Substitutions in a nanobody against a Chlamydiota FeS cluster biogenesis protein

The target was an FeS cluster biogenesis domain-containing protein from Chlamydiota, or possibly one domain of it. The site lay mainly along its β-strands and neighbouring loops, mixing charged and hydrophobic side chains with exposed backbone. All structures and binding effects described here were computed, not measured.

Target sequence: MSITARAAKKYLDILQEDGKPGWGIRFEERMAGCSGFEYVLDFSEKAEENDEVFVSNGIEIHVEKNMVPRLLGSEIDYVDGLQGAGFKISNPNVRSSCGCGSSHNY

Starting nanobody: EVQLQASGGGLVQAGGSLRLSCAASRSISGFLTMGWYRQAPGKQRELVASISRILLLNYPDSVKGRFAISRDNAENTVYLQMNSLKPEDTAVYYCNTRTRSDREFWGQGTQVTVSS

Co-folded model of the target and the binder:
Amino acid sequence: MSITARAAKKYLDILQEDGKPGWGIRFEERMAGCSGFEYVLDFSEKAEENDEVFVSNGIEIHVEKNMVPRLLGSEIDYVDGLQGAGFKISNPNVRSSCGCGSSHNY
Amino acid sequence: EVQLQASGGGLVQAGGSLRLSCAASRSISGFLTMGWYRQAPGKQRELVASISRILLLNYPDSVKGRFAISRDNAENTVYLQMNSLKPEDTAVYYCNTRTRSDREFWGQGTQVTVSS
């Protein structure tokens, strides 16, 4: 579980703008679309008891323990281009990307 | 509760572009995600794009590279820029919001029709 240096820098900027210095990032998967899932990132003040914590580029990444097998090895990156500015996830565990894109099955 | 107003649909030739807007009746900064879904006749509603409040972007492969979602918290509006449109993009497009507790709110649809 990792975050790129440029994504970490962007997230730290967002935390400062929102008055949340030192907060981690919550990374999770929720159902969306055609029988697939979407990734969700959110602010996380501190890890909860049912979380696993990963540290990458100075950012604590909080993931519920039950989601770790599906999300392990994922990388959080930041892009700024014609498709919009925002974070993007790459996940090596994805077995199919046909038709559903970021919605996927394992 | 929030009311969502989707607009910007219409008829366009293949290869063309459209920009959809979804105006919210109150602040969108507190919602976990906002997104666009589409439904063609006889098909299930499918995710087209979503953006989290900290700006994580999701796109299915069918639109990746062609569509771009963005949000403007000051205007309480979410946009979908659709480029390189294909006839298979023809559908009713819906915007939605989702809370951390998975409550969803949906807008009225706006028709997008792409002719060859």

Numbering runs sequentially along each chain, without an antibody scheme. Each mutant was made from the working design, the best so far, and compared with it.

Mutant 1 combined R53K, L55P and N58L in CDR2. Arg53 had formed a salt bridge with target Asp42, Leu55 a backbone hydrogen bond with target Phe87, and Asn58 a hydrogen bond to the backbone of target Tyr39. The mutant came out behind in the prediction. Proline kept the Phe87 bond, but lysine lay against target Phe43 without the salt bridge, and leucine only grazed target Ser102. The lost polar contacts may have mattered, though no substitution was isolated.

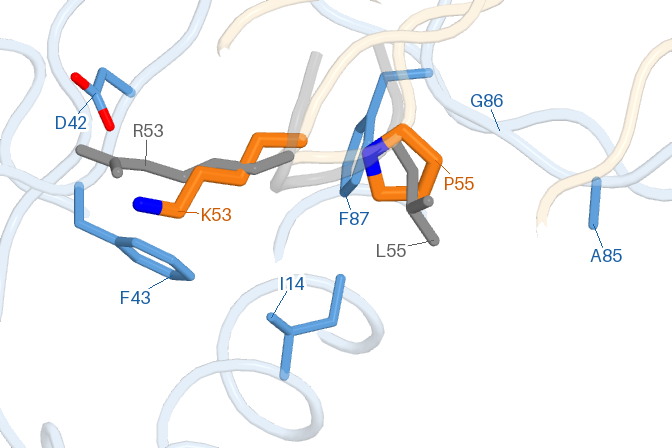
L55P and R53K near target Asp42, Phe43 and Phe87, with old side chains gray, new ones orange and target residues blue. Only one of the repeated predictions is pictured each time, with dashes for its possible hydrogen bonds; some don't hold up in repeat predictions, and the text doesn't count them.

Mutant 2 carried N58F, replacing the amide that bonded to target Tyr39 and touched Ser102. The modelled interface deteriorated. The ring settled against target Gly101 and Ser102, while binder Ser50 lost its hydrogen bond to target Glu38. In these surroundings, the new packing apparently did not repay the lost bonds.

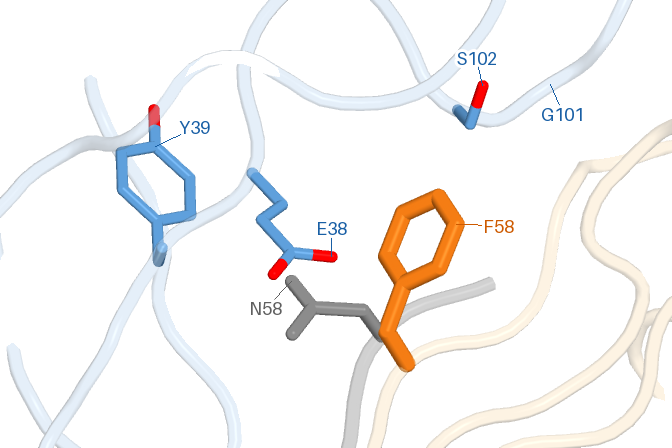
N58F with target Glu38, Tyr39, Gly101 and Ser102.

Mutant 3, S50A, removed the CDR2 hydroxyl that bonded to target Glu38. It was predicted to bind more weakly. Alanine made no lasting contact and the nanobody shifted, suggesting that the hydroxyl helped position it.

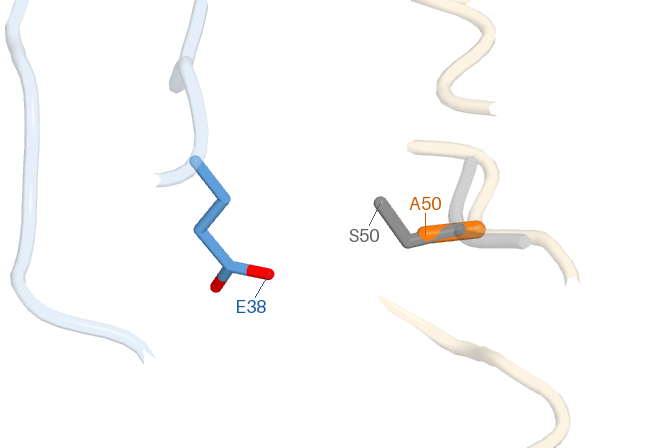
S50A beside target Glu38.

Mutant 4 introduced Y59R in CDR2. Tyr59 had bonded to the backbone of target Gln83 and, through its own backbone, to target Ser102. The mutant came out far behind in the prediction. No reliable binding arrangement emerged; a flexible, charged side chain may have been a poor substitute for the rigid phenol.

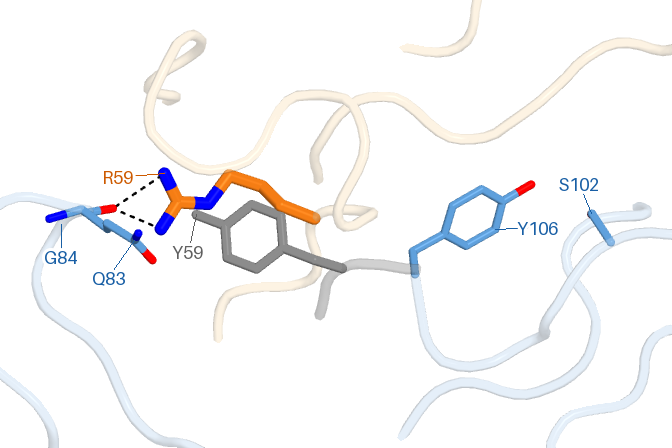
Y59R with target Gln83, Gly84 and Ser102.

Mutant 5 combined L57I in CDR2 with R98D and R100A in CDR3. Leu57 had touched target Gly86 and paired backbones with Phe87; Arg98 had formed a salt bridge with target Glu38, and Arg100 with target Glu28 and Asp42. Predicted binding was much weaker, and the complex could not be placed with confidence. Removing both positive charges and putting an acid near Glu38 was a plausible, unseparated cause.

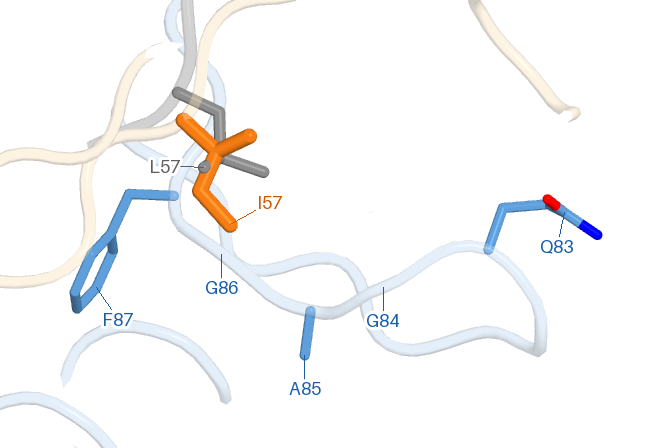
L57I with target Ala85, Gly86 and Phe87.

Mutant 6, R100D, reversed the charge that paired with target Glu28 and Asp42 while lying near target Arg26 and Arg30. The modelled interface deteriorated. Both salt bridges vanished and aspartate sat close to Asp42, probably exchanging attraction for repulsion.

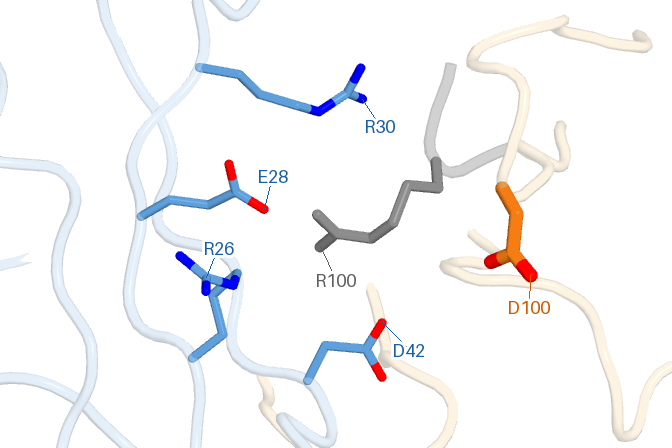
R100D among target Arg26, Glu28, Arg30 and Asp42.

Mutant 7 carried N58H, at the asparagine bonded to the backbone of target Tyr39. It fell behind in the prediction. Histidine rested against Tyr39 without that bond, and the link from binder Ser50 to target Glu38 disappeared, so packing again seemed insufficient compensation.

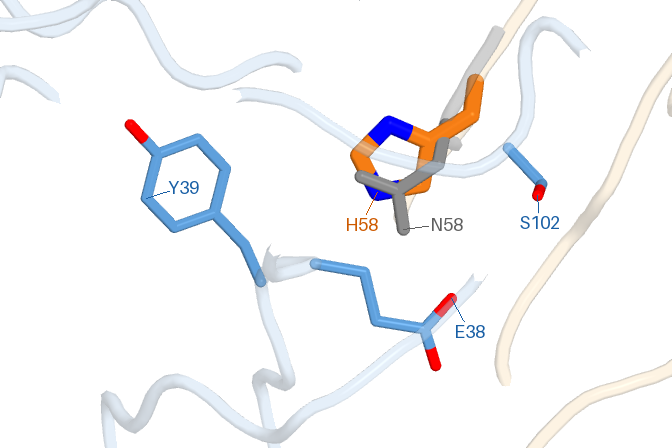
N58H with target Glu38, Tyr39 and Ser102.

Mutant 8, Y59L, replaced the tyrosine bonded to target Gln83 and Ser102. Weaker binding was predicted. Leucine found no stable partner, presumably lacking the reach and hydroxyl needed to engage the Gln83 backbone.

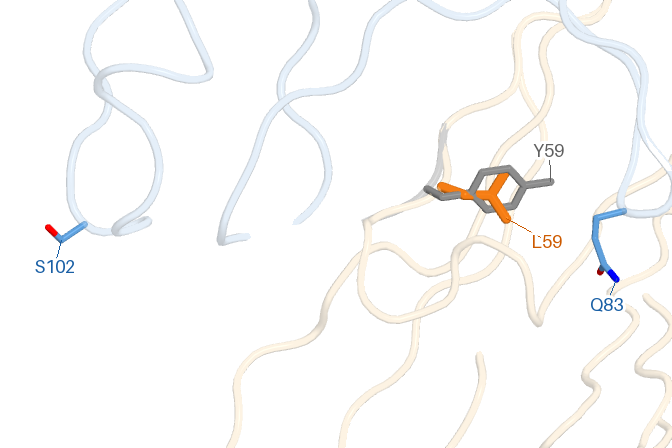
Y59L near target Gln83 and Ser102.

Mutant 9 combined L32R, S50G and N58V. Leu32, in CDR1, had rested on target Arg30, Val40 and Asp42, while Ser50 and Asn58 had bonded to target Glu38 and Tyr39, respectively. The prediction put it far behind, with no dependable docking. Two hydrogen-bonding side chains were gone and a positive charge had been introduced near Arg30, but their effects could not be separated.

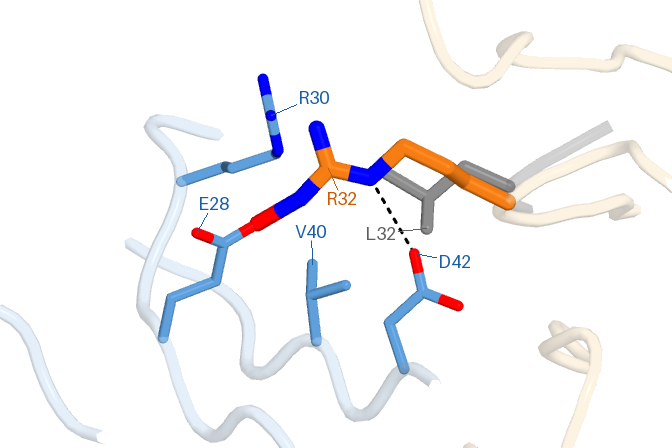
L32R with target Glu28, Arg30, Val40 and Asp42.

Mutant 10, L56A, shortened a CDR2 side chain that lay against target Tyr39, Leu41, Phe87 and Ile89. The modelled interface improved greatly, and this became the working design. Alanine touched only Leu41, but binder Ser52 now reached target Val40, and binder Asn58 packed against target Glu38 and Tyr39. Leucine had perhaps been too bulky to let the loop settle.

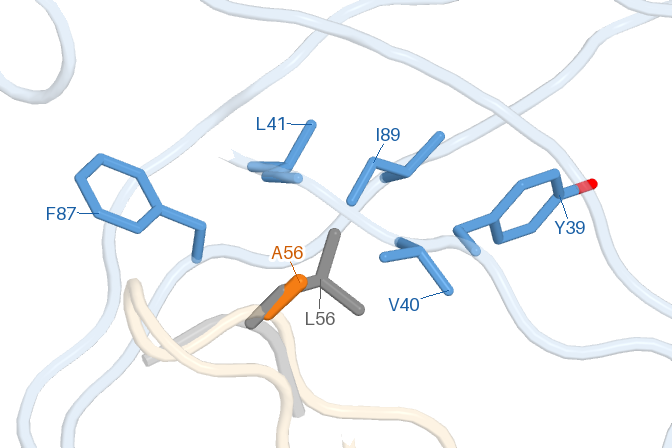
L56A with target Tyr39, Leu41, Phe87 and Ile89.

Mutant 11 combined S52N, I54H and Y59N in CDR2. Ser52 had touched target Val40 and bonded to the Leu41 backbone, Ile54 had nestled among target Tyr11, Ile25, Leu41, Asp42 and Phe43, and Tyr59 had bonded to target Gln83. The mutant was predicted to bind far more weakly. No trustworthy complex resulted. Losing Tyr59 was a suspect, given the earlier substitutions there, as was placing histidine in a largely hydrophobic patch.

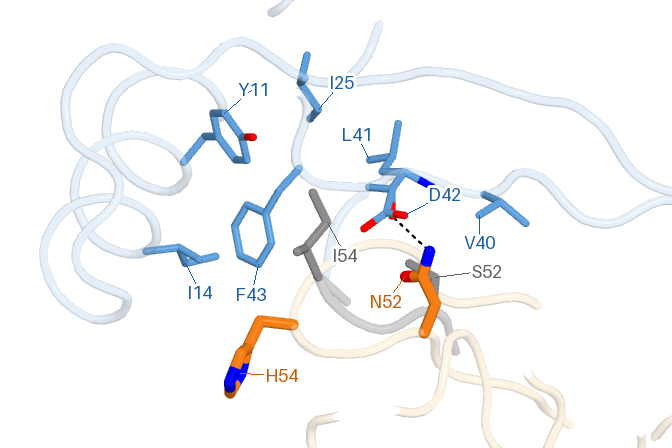
I54H and S52N with target Tyr11, Ile25, Val40, Leu41 and Phe43.

Mutant 12, R98N, removed a salt bridge to target Glu38 and a hydrogen bond to the backbone of target Met31. It came out about level in the prediction and was not carried forward. Asparagine merely brushed target Arg30. The contacts did not explain this tolerance, but the arginine appeared dispensable here.

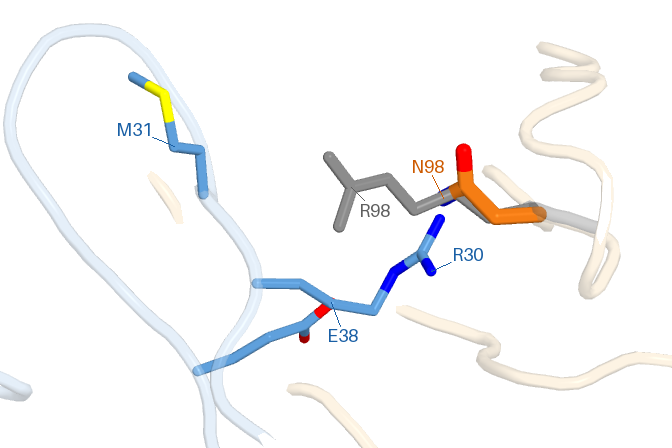
R98N with target Arg30, Met31 and Glu38.

Mutant 13, L32F, enlarged the side chain resting on target Arg30, Val40 and Asp42. The modelled interface deteriorated sharply. Phenylalanine kept all three partners, although binder Ser52 lost touch with Val40. The ring may have fitted poorly, but the contacts hardly accounted for so large an effect.

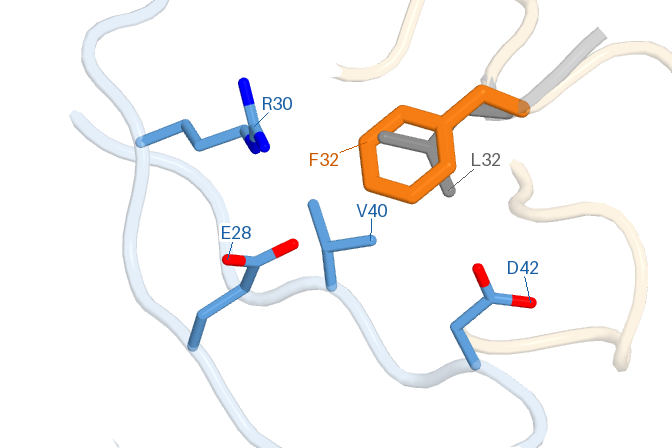
L32F with target Arg30, Val40 and Asp42.

Mutant 14 repeated N58F, now alongside Ala56, where Asn58 touched target Glu38 and Tyr39 and bonded to the latter's backbone. It was predicted to bind more tightly and became the working design. The ring lay across target Phe37, Glu38 and Tyr39, and binder Leu47 gained contact with Glu38. The contrast with mutant 2 suggested that shortening binder residue 56 had opened a better seat for phenylalanine.

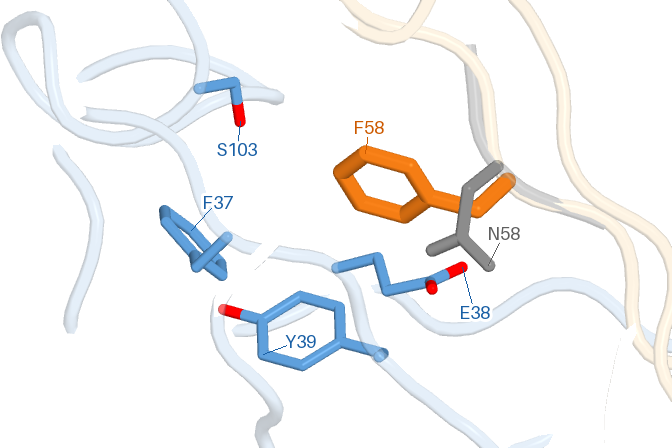
N58F with target Phe37, Glu38 and Tyr39.

Mutant 15, L32I, moved the branch point of the side chain touching target Arg30, Val40 and Asp42. It came out far behind in the prediction. Isoleucine retained only Asp42, and binder Arg100 lost its salt bridge to target Glu28. Together with L32F, this implied that leucine's shape mattered beyond its hydrophobicity.

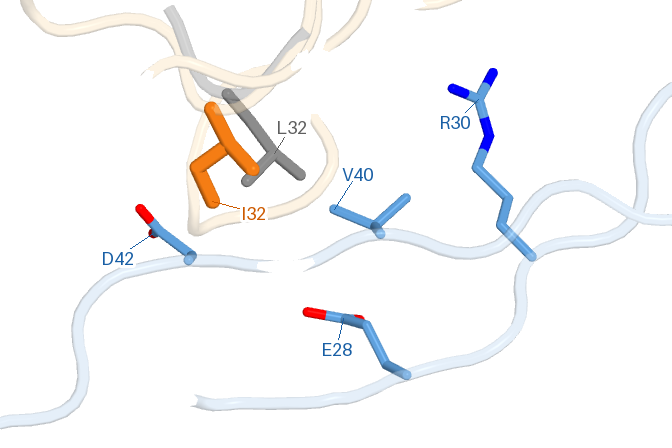
L32I with target Glu28, Arg30, Val40 and Asp42.

Mutant 16 combined S52N, I54T and L55W. Ser52 had bonded to the backbone of target Leu41, Ile54 had touched target Tyr11, Leu41, Asp42 and Phe43, and Leu55 had paired backbones with target Phe87. The modelled interface improved, and all three were kept. Asparagine preserved the Leu41 bond and touched target Val40. Threonine gave up Tyr11 but added a hydrogen bond to the Leu41 backbone, while tryptophan kept the Phe87 pairing and reached target Ile14 on a helix. The extra bond and hydrophobic contact may both have helped, though no substitution could be credited alone.

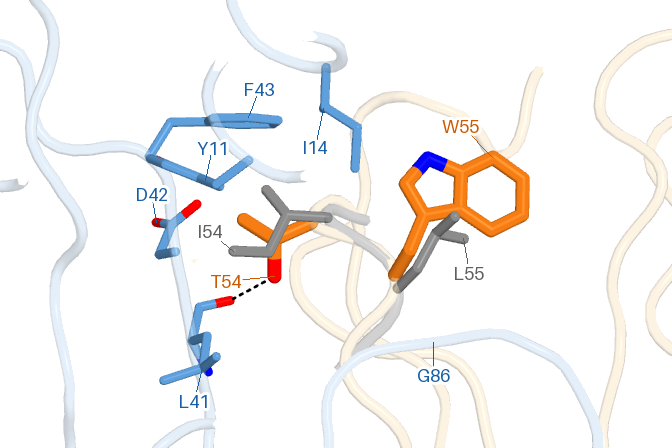
I54T and L55W with target Tyr11, Ile14, Leu41, Asp42 and Phe43.

Mutant 16 was the best design overall, carrying S52N, I54T, L55W, L56A and N58F. It was predicted to bind much more tightly than the start, with a confidently modelled interface.

Final nanobody: EVQLQASGGGLVQAGGSLRLSCAASRSISGFLTMGWYRQAPGKQRELVASINRTWALFYPDSVKGRFAISRDNAENTVYLQMNSLKPEDTAVYYCNTRTRSDREFWGQGTQVTVSS

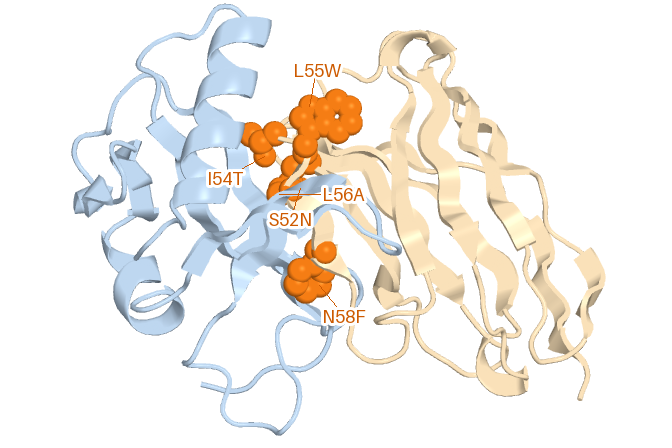
The final complex, with the target pale blue, the binder pale orange and side chains that differ from the start as orange spheres.

The predictions favored a binder whose CDR2 fitted closely along target Phe37 to Phe43 and paired backbones with target Phe87. Binder position 56 was best small, and phenylalanine at 58 paid off only once it was. Asn52, Thr54 and Trp55 were favored as a set, bonding to the target's Leu41 backbone and covering its Ile14. The predictions also favored keeping binder Leu32 on target Val40, the Ser50 hydroxyl at target Glu38, Tyr59 at the target Gln83 backbone, and a positive Arg100 between target Glu28 and Asp42; binder Arg98 was more forgiving. They argued against a differently shaped hydrophobe at binder position 32, leucine's bulk at 56, loss of the hydroxyls at 50 and 59, and an acid at 100.